Mutations in a nanobody designed against an EthD domain-containing protein

Target, an EthD domain-containing protein: MLKMTMLVRRLPSLDHDEFDRYWREAHGPLVTRLALPLRIRRYVQTTVDAGDPVQDALRQARGTLAVDFDGLGELWWDSLDDYRAVRSTPEGLAAVAEVTADERRFVDLSRSCLWFGIERPMIG

Starting nanobody (both chains numbered sequentially, without an antibody scheme): QVQLVESGGGLVQAEGSLRLSCLVSGDTSGAIIMGWYRQAPGKQREFVARIFWDGLTDYADSVRGRFTISKDNSKKTLYLQMGSLQPEDTAVYYCRLVSSGSYWGQGTQVTVSS

Folding the sequences together gives this model.
Amino acid sequence: MLKMTMLVRRLPSLDHDEFDRYWREAHGPLVTRLALPLRIRRYVQTTVDAGDPVQDALRQARGTLAVDFDGLGELWWDSLDDYRAVRSTPEGLAAVAEVTADERRFVDLSRSCLWFGIERPMIG
Amino acid sequence: QVQLVESGGGLVQAEGSLRLSCLVSGDTSGAIIMGWYRQAPGKQREFVARIFWDGLTDYADSVRGRFTISKDNSKKTLYLQMGSLQPEDTAVYYCRLVSSGSYWGQGTQVTVSS
């Protein structure tokens, strides 16, 4: 399967609660409603759990950087060909336009990044 | 572009009431949050109340139960009904709208005398 991961940073005008609520309650349902014309097989939103003392202790013990982003969006397609096929129908093009327009309402694209990845299942 | 114009501020005695209005003009089709903030002299601007696209409201603890935010989409107006006003509510009150960016009004002065 093809996976796209997006590291998300919120618009500077939003606080974290405003961003999280829009992502969960507005953008998530929009993507879900459009999953068929977008050919999306799976969609997962992962937020940063800021205040977990176990997580803080782990970061300190491992010497890693503090998290400075707001979350990850992950999407799956059957293949790159399926991803490309979305753009060969009017319904698919309209769905892409609608989702990308909505994304600009809460995501700072200039400080976010995305990539395609190949999963290597090691456990599960 | 979006413009926000506040009105309804003024001088009121403690325990009194005021209703602030914020008239919104321009293209609001992308708006996701509207709200009220305030700034007292020598202090930073602070959150007062907000209303989300789906009608959910949220309030600062200091005003919860005393203030009510509402909107009238047909009049393109956001309201803040302020009750049980106290001298510490004295501030310039600003209307905010969030769409692809953040828009602010010019502010309206509220002064609560003891």

All structures and effects on binding came from a structure prediction model, so they are plausible estimates rather than measurements.

1. Arg50Asn replaced an arginine in the binder's CDR2 that formed salt bridges with target Asp15 and Glu18 and also lay against Glu18. The result was a predicted loss against the parent, which was the starting design. The variant could not be placed reliably on the target, probably because a short, neutral amide could not replace a long cation between two carboxylates.

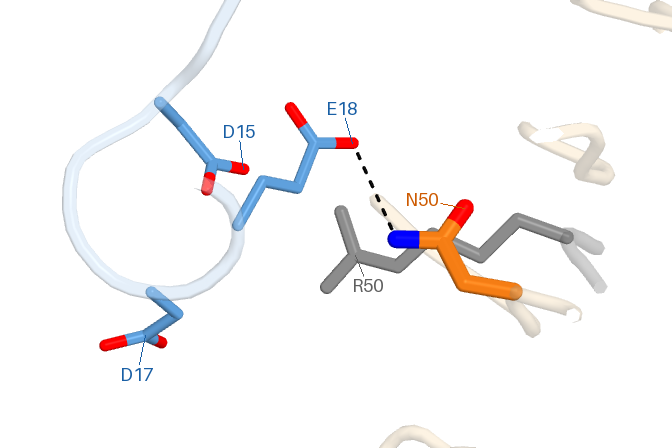
Arg50Asn beside target Asp15, Asp17 and Glu18, with the old side chain in gray, the new one in orange and target residues in blue. These views use one predicted model apiece and draw its polar contacts as dashes; a bond that most other predictions lack is treated as absent in the text.

2. Phe52Glu put an acid in place of the CDR2 ring that rested against target Arg21. The predicted effect was neutral, and the parent was kept. Glu52 formed a salt bridge with that arginine, the backbone of binder Ala31 hydrogen-bonded to target Arg105, and binder Ile32 met target Leu14. These additions may have roughly repaid the lost aromatic packing.

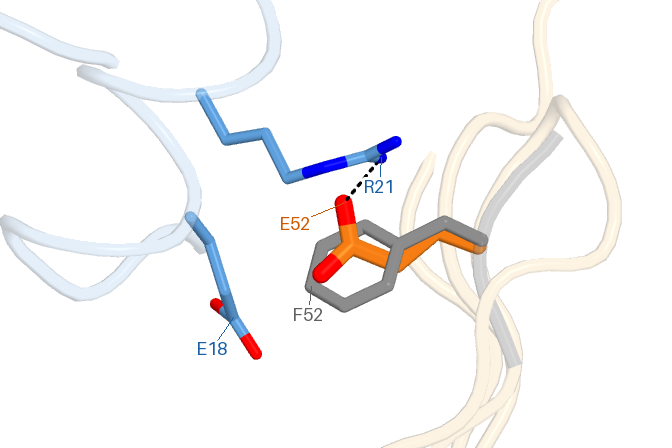
Phe52Glu with target Glu18 and Arg21.

3. Ser102Tyr enlarged a CDR3 residue that lay against target Ser13. Predicted binding was essentially unchanged, and the mutation was not carried forward. Tyrosine touched the same serine, so the ring apparently found nothing more to use. Elsewhere, binder Asp54 came close to the like charge of target Glu25.

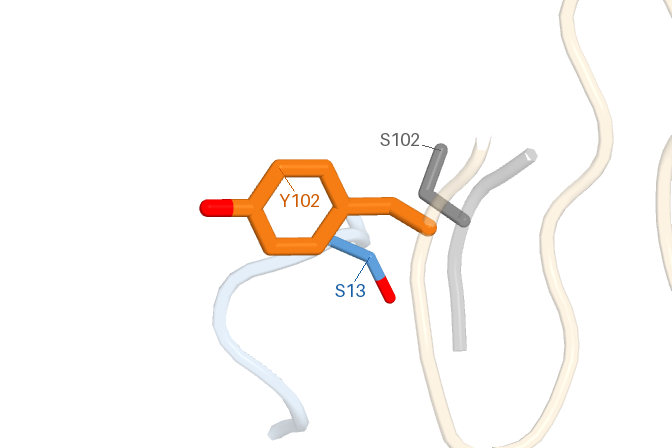
Ser102Tyr with target Ser13.

4. Trp53Met exchanged the CDR2 tryptophan that spanned the target's helical residues Arg21, Tyr22, Glu25 and Ala26. The predicted effect was negative, and no dependable binding arrangement emerged. Although hydrophobic, methionine is narrow and flexible, and it probably could not cover this surface as the broad, rigid indole had.

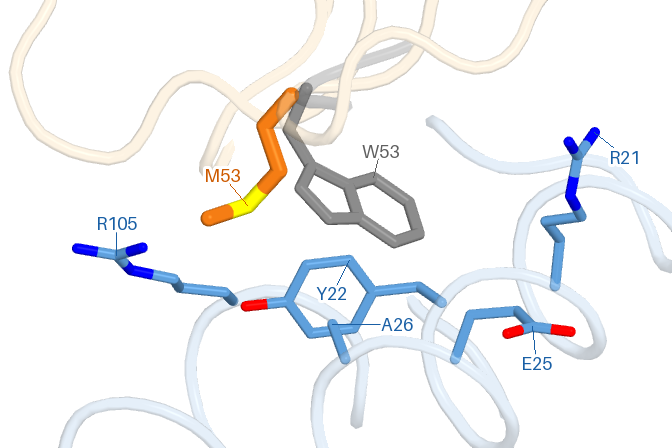
Trp53Met with target Arg21, Tyr22, Glu25, Ala26 and Arg105.

5. Arg50Asp reversed the charge of the CDR2 residue that paired with target Asp15 and Glu18. A large predicted loss followed, with the binder's position left uncertain. Whereas asparagine had only removed the attraction, aspartate presumably added repulsion from the acidic patch, which would explain the heavier penalty.

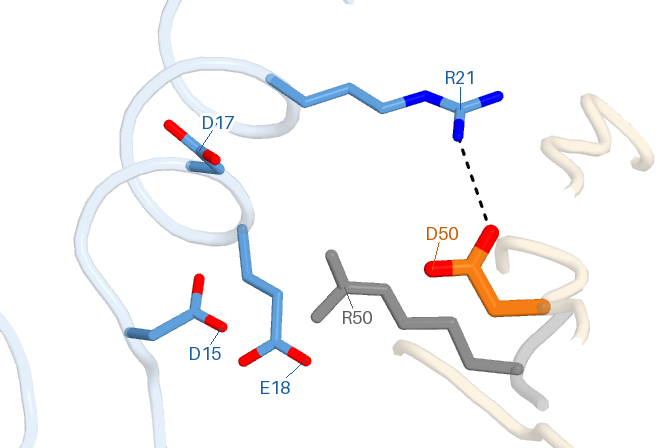
Arg50Asp with target Asp15, Asp17, Glu18 and Arg21.

6. Leu56Phe introduced a ring where a CDR2 leucine touched target Arg21. The predicted effect was strongly negative. There was no trustworthy complex in which to find the cause. Aromatic rings often stack well on arginine, but this one may have been too bulky for a site already shared with binder Phe52, Trp53 and Asp54.

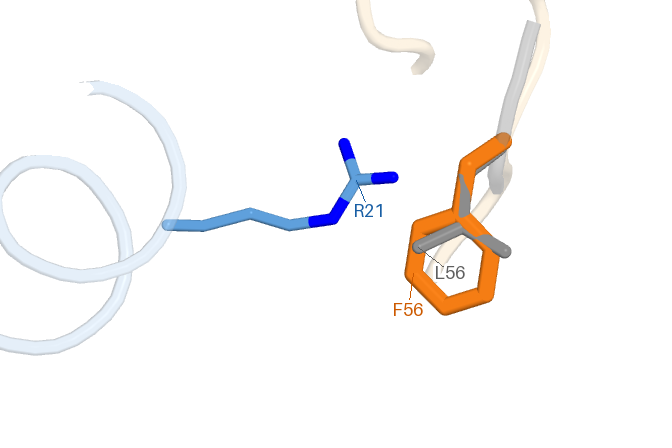
Leu56Phe laid onto the parent's pose, with target Arg21.

7. Ile33Phe enlarged a CDR1 residue that sat against target Glu18. It produced a large predicted loss, and the variant had no well-defined placement. The same glutamate formed salt bridges with binder Arg50 and Arg96, so a ring here may have crowded that charged cluster.

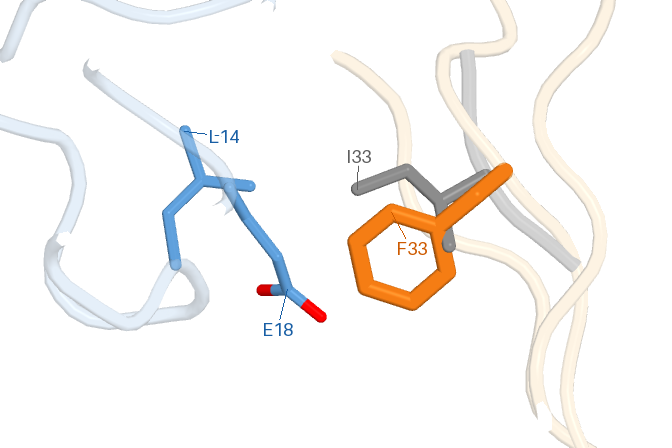
Ile33Phe laid onto the parent's pose, with target Leu14 and Glu18.

8. Ile33His put a smaller, polar ring at the same CDR1 contact with target Glu18. The predicted effect was again strongly negative, and the modelled complex was unreliable. Histidine can hydrogen-bond to a carboxylate, but that possibility apparently did not make up for losing the branched, nonpolar shape of isoleucine.

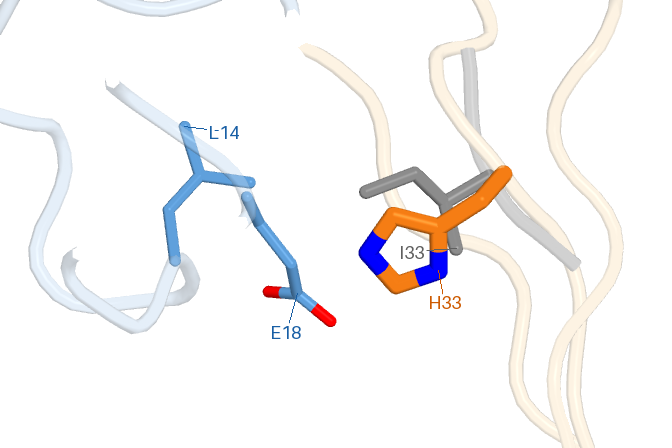
Ile33His laid onto the parent's pose, with target Leu14 and Glu18.

9. Ile33Pro replaced the isoleucine next to target Glu18 with a compact, cyclic residue. This too was a large predicted loss, with no credible docking. Proline restricts the backbone and lacks an amide hydrogen, so it may have distorted CDR1. Together, the substitutions suggested a need for isoleucine's particular fit, which neither bulk nor nonpolar character alone supplied.

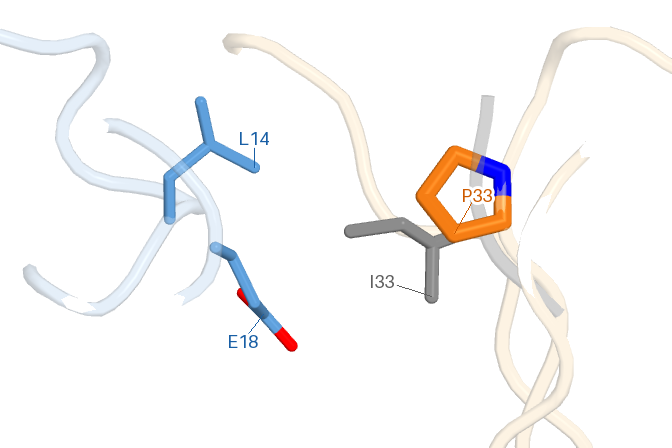
Ile33Pro laid onto the parent's pose, with target Leu14 and Glu18.

10. Arg96Tyr changed a CDR3 arginine that hydrogen-bonded to the backbone of target Ser13 and formed a salt bridge with target Glu18. The variant showed a predicted loss, and its contacts could not be assigned with confidence. Tyrosine can donate a hydrogen bond, but it is uncharged and probably lacked the geometry to link both sites.

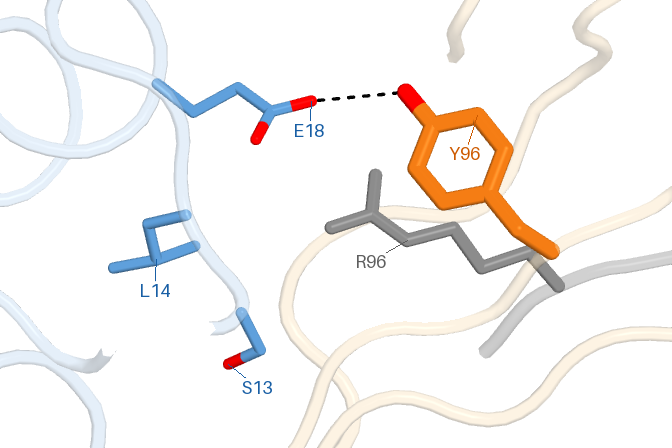
Arg96Tyr with target Ser13, Leu14 and Glu18.

11. Val98Thr swapped a methyl group for a hydroxyl on a CDR3 residue that touched target Leu14. There was no clear predicted gain or loss, so the parent stayed. Thr98 contacted target Ser13 as well as Leu14, and binder Ile32 also reached that leucine, but binder Arg96 lost its salt bridge to target Glu18. The changes may have offset one another.

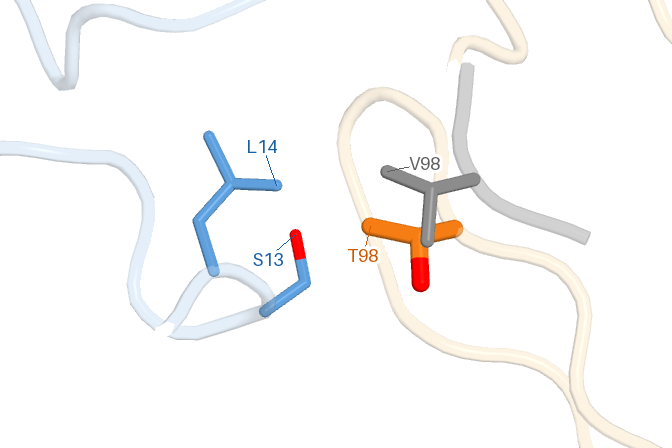
Val98Thr with target Ser13 and Leu14.

12. Phe52Leu replaced the CDR2 ring lying against target Arg21 with a branched aliphatic group. The predicted loss was large, and the binder found no convincing orientation. Since glutamate had been tolerated here, the position seemed to need a partner for arginine, either an aromatic face or a negative charge. Leucine offered neither.

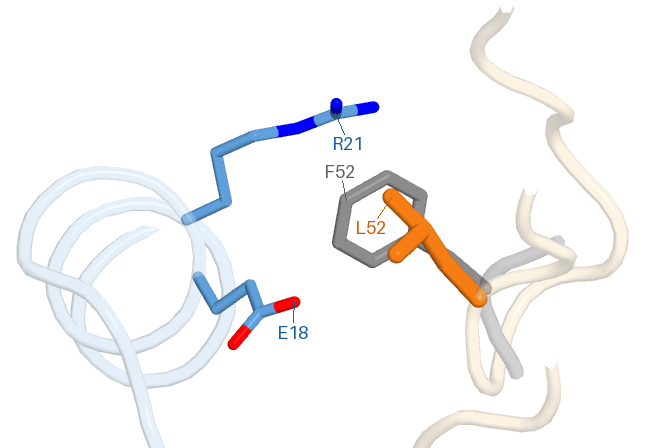
Phe52Leu with target Glu18 and Arg21.

13. Ser100Gly removed a CDR3 side chain that only grazed target Leu11 and Arg104. The predicted effect was positive, and this variant became the parent. The backbone of Gly100 formed a hydrogen bond with target Ser13. Glycine's conformational freedom probably let the loop settle against the target, at little cost in side-chain contact.

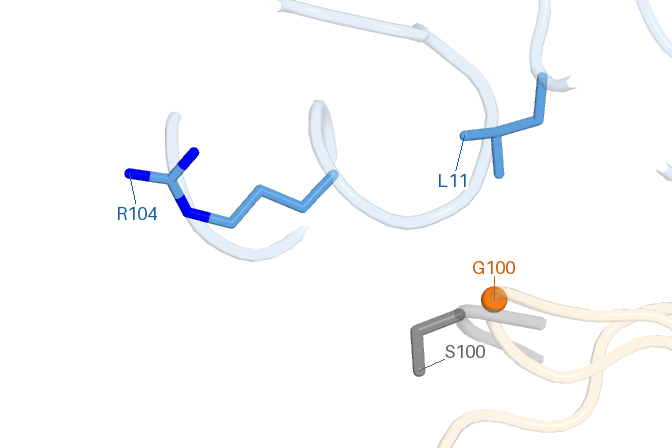
Ser100Gly with target Leu11 and Arg104.

14. Asp54Tyr replaced the CDR2 aspartate that formed a salt bridge with target Arg21. Against the new parent the predicted effect was neutral, and aspartate was retained. Tyr54 hydrogen-bonded to target Glu25 and lay against it and Ala26, while binder Asp58 came near the similarly charged target Asp17. The new helix contacts seemed roughly to balance the lost ion pair and any added repulsion.

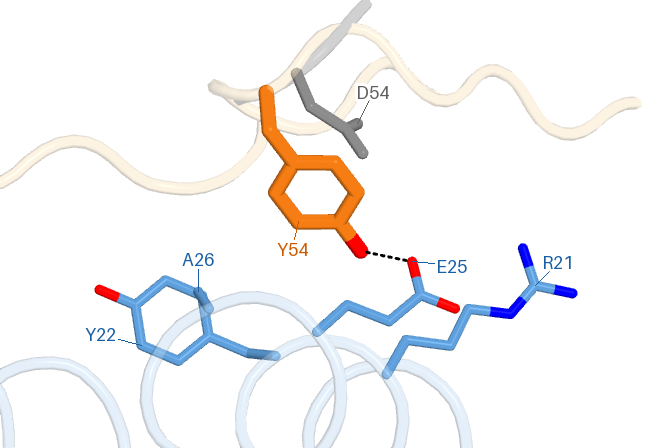
Asp54Tyr with target Arg21, Tyr22, Glu25 and Ala26.

15. Ser102His placed an imidazole at the CDR3 position touching target Ser13. Predicted binding stayed about level, and the parent was unchanged. Like tyrosine before it, histidine simply kept the existing contact, suggesting that added size alone was of little use here.

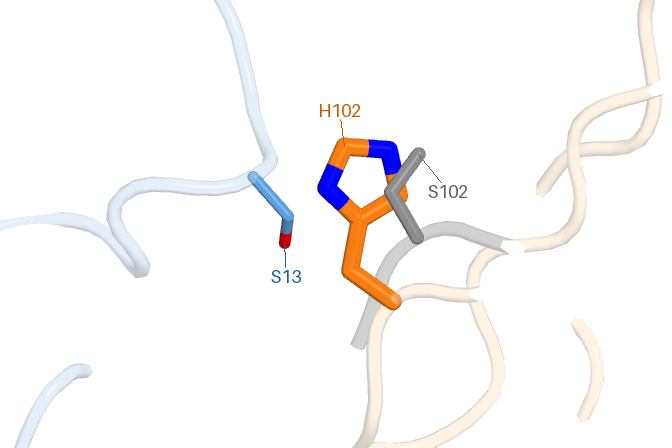
Ser102His with target Ser13.

16. Trp53Asn put a small amide in place of the CDR2 indole covering target Arg21, Tyr22, Glu25 and Ala26. The outcome was a predicted loss. Asn53 made only glancing contact with target Tyr22 and Arg105, and binder Val98 no longer rested on target Leu14. As with methionine, the likely cause was poorer coverage of the helix.

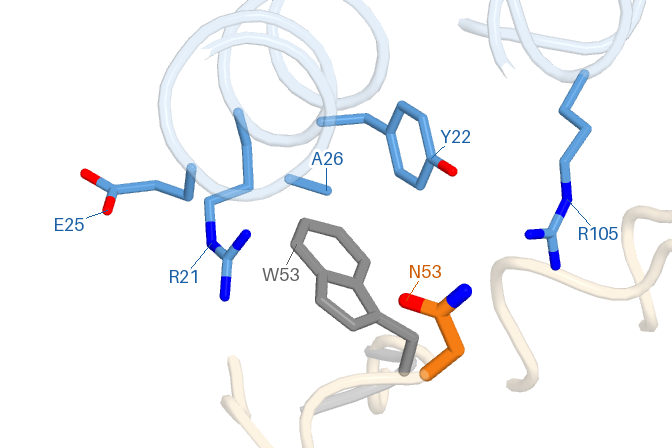
Trp53Asn with target Arg21, Tyr22, Glu25, Ala26 and Arg105.

17. Val98His introduced a polar ring where the CDR3 valine met target Leu14. It gave a predicted gain and joined Ser100Gly in the parent. His98 lay against target Ser13 and Leu14 and hydrogen-bonded to both that serine and the backbone of target Arg105. Histidine probably helped by preserving the packing while reaching hydrogen-bond partners that the shorter threonine had not.

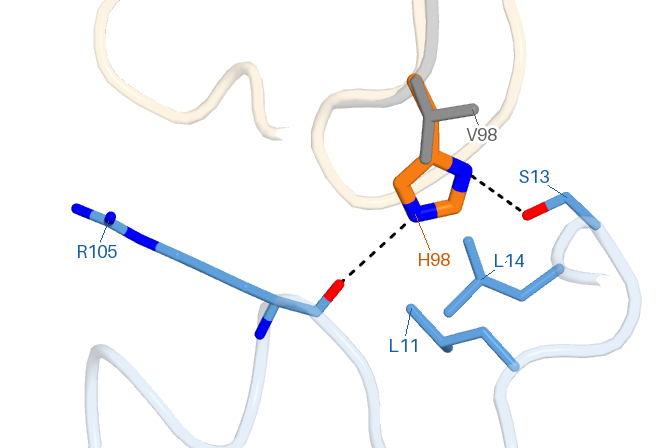
Val98His with target Leu11, Ser13, Leu14 and Arg105.

18. Ser102Asn changed a CDR3 serine that, in this parent, only brushed target Ser13. The predicted effect was positive, and the mutation was carried forward. Asn102 rested against target Ser13 and hydrogen-bonded to its backbone. Binder Ile32 gained contact with target Leu14, while binder His98 lost its bond to the target's Arg105 backbone. The amide's hydrogen bond, which neither ring had made, probably explained the benefit, although tyrosine and histidine had been tested in earlier parents.

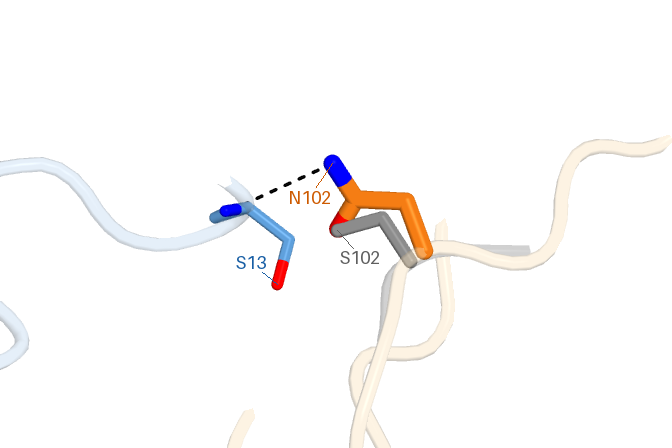
Ser102Asn with target Ser13.

19. Arg96Ser shortened the CDR3 residue that linked the target's Ser13 backbone and Glu18 carboxylate. The predicted loss was large, and the parent was kept. Ser96 had no consistent contact with the target, and binder Asn102 lost its hydrogen bond to the Ser13 backbone. Binder His98 regained its bond to the backbone of target Arg105, while binder Asp54 approached another acid, target Glu25. Besides making its own contacts, the arginine may have held CDR3 in position.

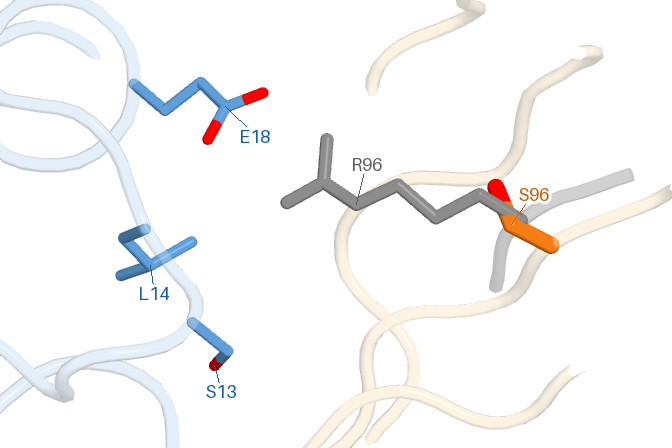
Arg96Ser with target Ser13, Leu14 and Glu18.

The best design was Val98His+Ser100Gly+Ser102Asn, which showed a large predicted gain over the starting nanobody and a confidently modelled interface.

Its sequence: QVQLVESGGGLVQAEGSLRLSCLVSGDTSGAIIMGWYRQAPGKQREFVARIFWDGLTDYADSVRGRFTISKDNSKKTLYLQMGSLQPEDTAVYYCRLHSGGNYWGQGTQVTVSS

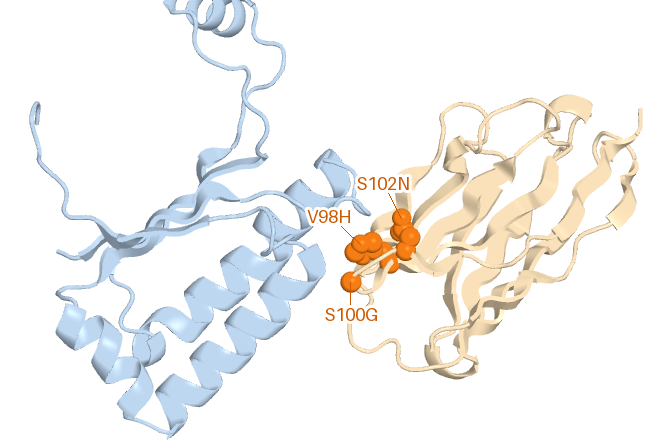
The whole final complex, with the target in pale blue, the binder in pale orange and the Val98His+Ser100Gly+Ser102Asn changes as orange spheres.

Overall, the predictions favored a binder that met the target's acidic patch with long, positive side chains: Arg50 for target Asp15 and Glu18, and Arg96 for target Glu18 and the Ser13 backbone. Beside them, binder position 33 favored isoleucine over every replacement tried.

Along the target helix from Arg21 to Ala26, the predictions favored a broad aromatic at binder position 53 and leucine over phenylalanine at 56. Binder position 52 accepted either phenylalanine or glutamate opposite target Arg21, and position 54 accepted aspartate or tyrosine. Binder Ile32 touched target Leu14, Tyr22 and Arg105 in the final complex but was never varied.

All the predicted gains came from CDR3, facing the target loop around Ser13. The favored residues were histidine at 98 and asparagine at 102, both hydrogen-bonded to that serine, and a flexible glycine at 100, although the glycine's own hydrogen bond was not among the final contacts. Rings at 102 added no clear benefit. The predictions argued against removing either binder arginine, placing an acid at 50, shrinking Trp53, using leucine at 52, or putting a ring at 33 or 56.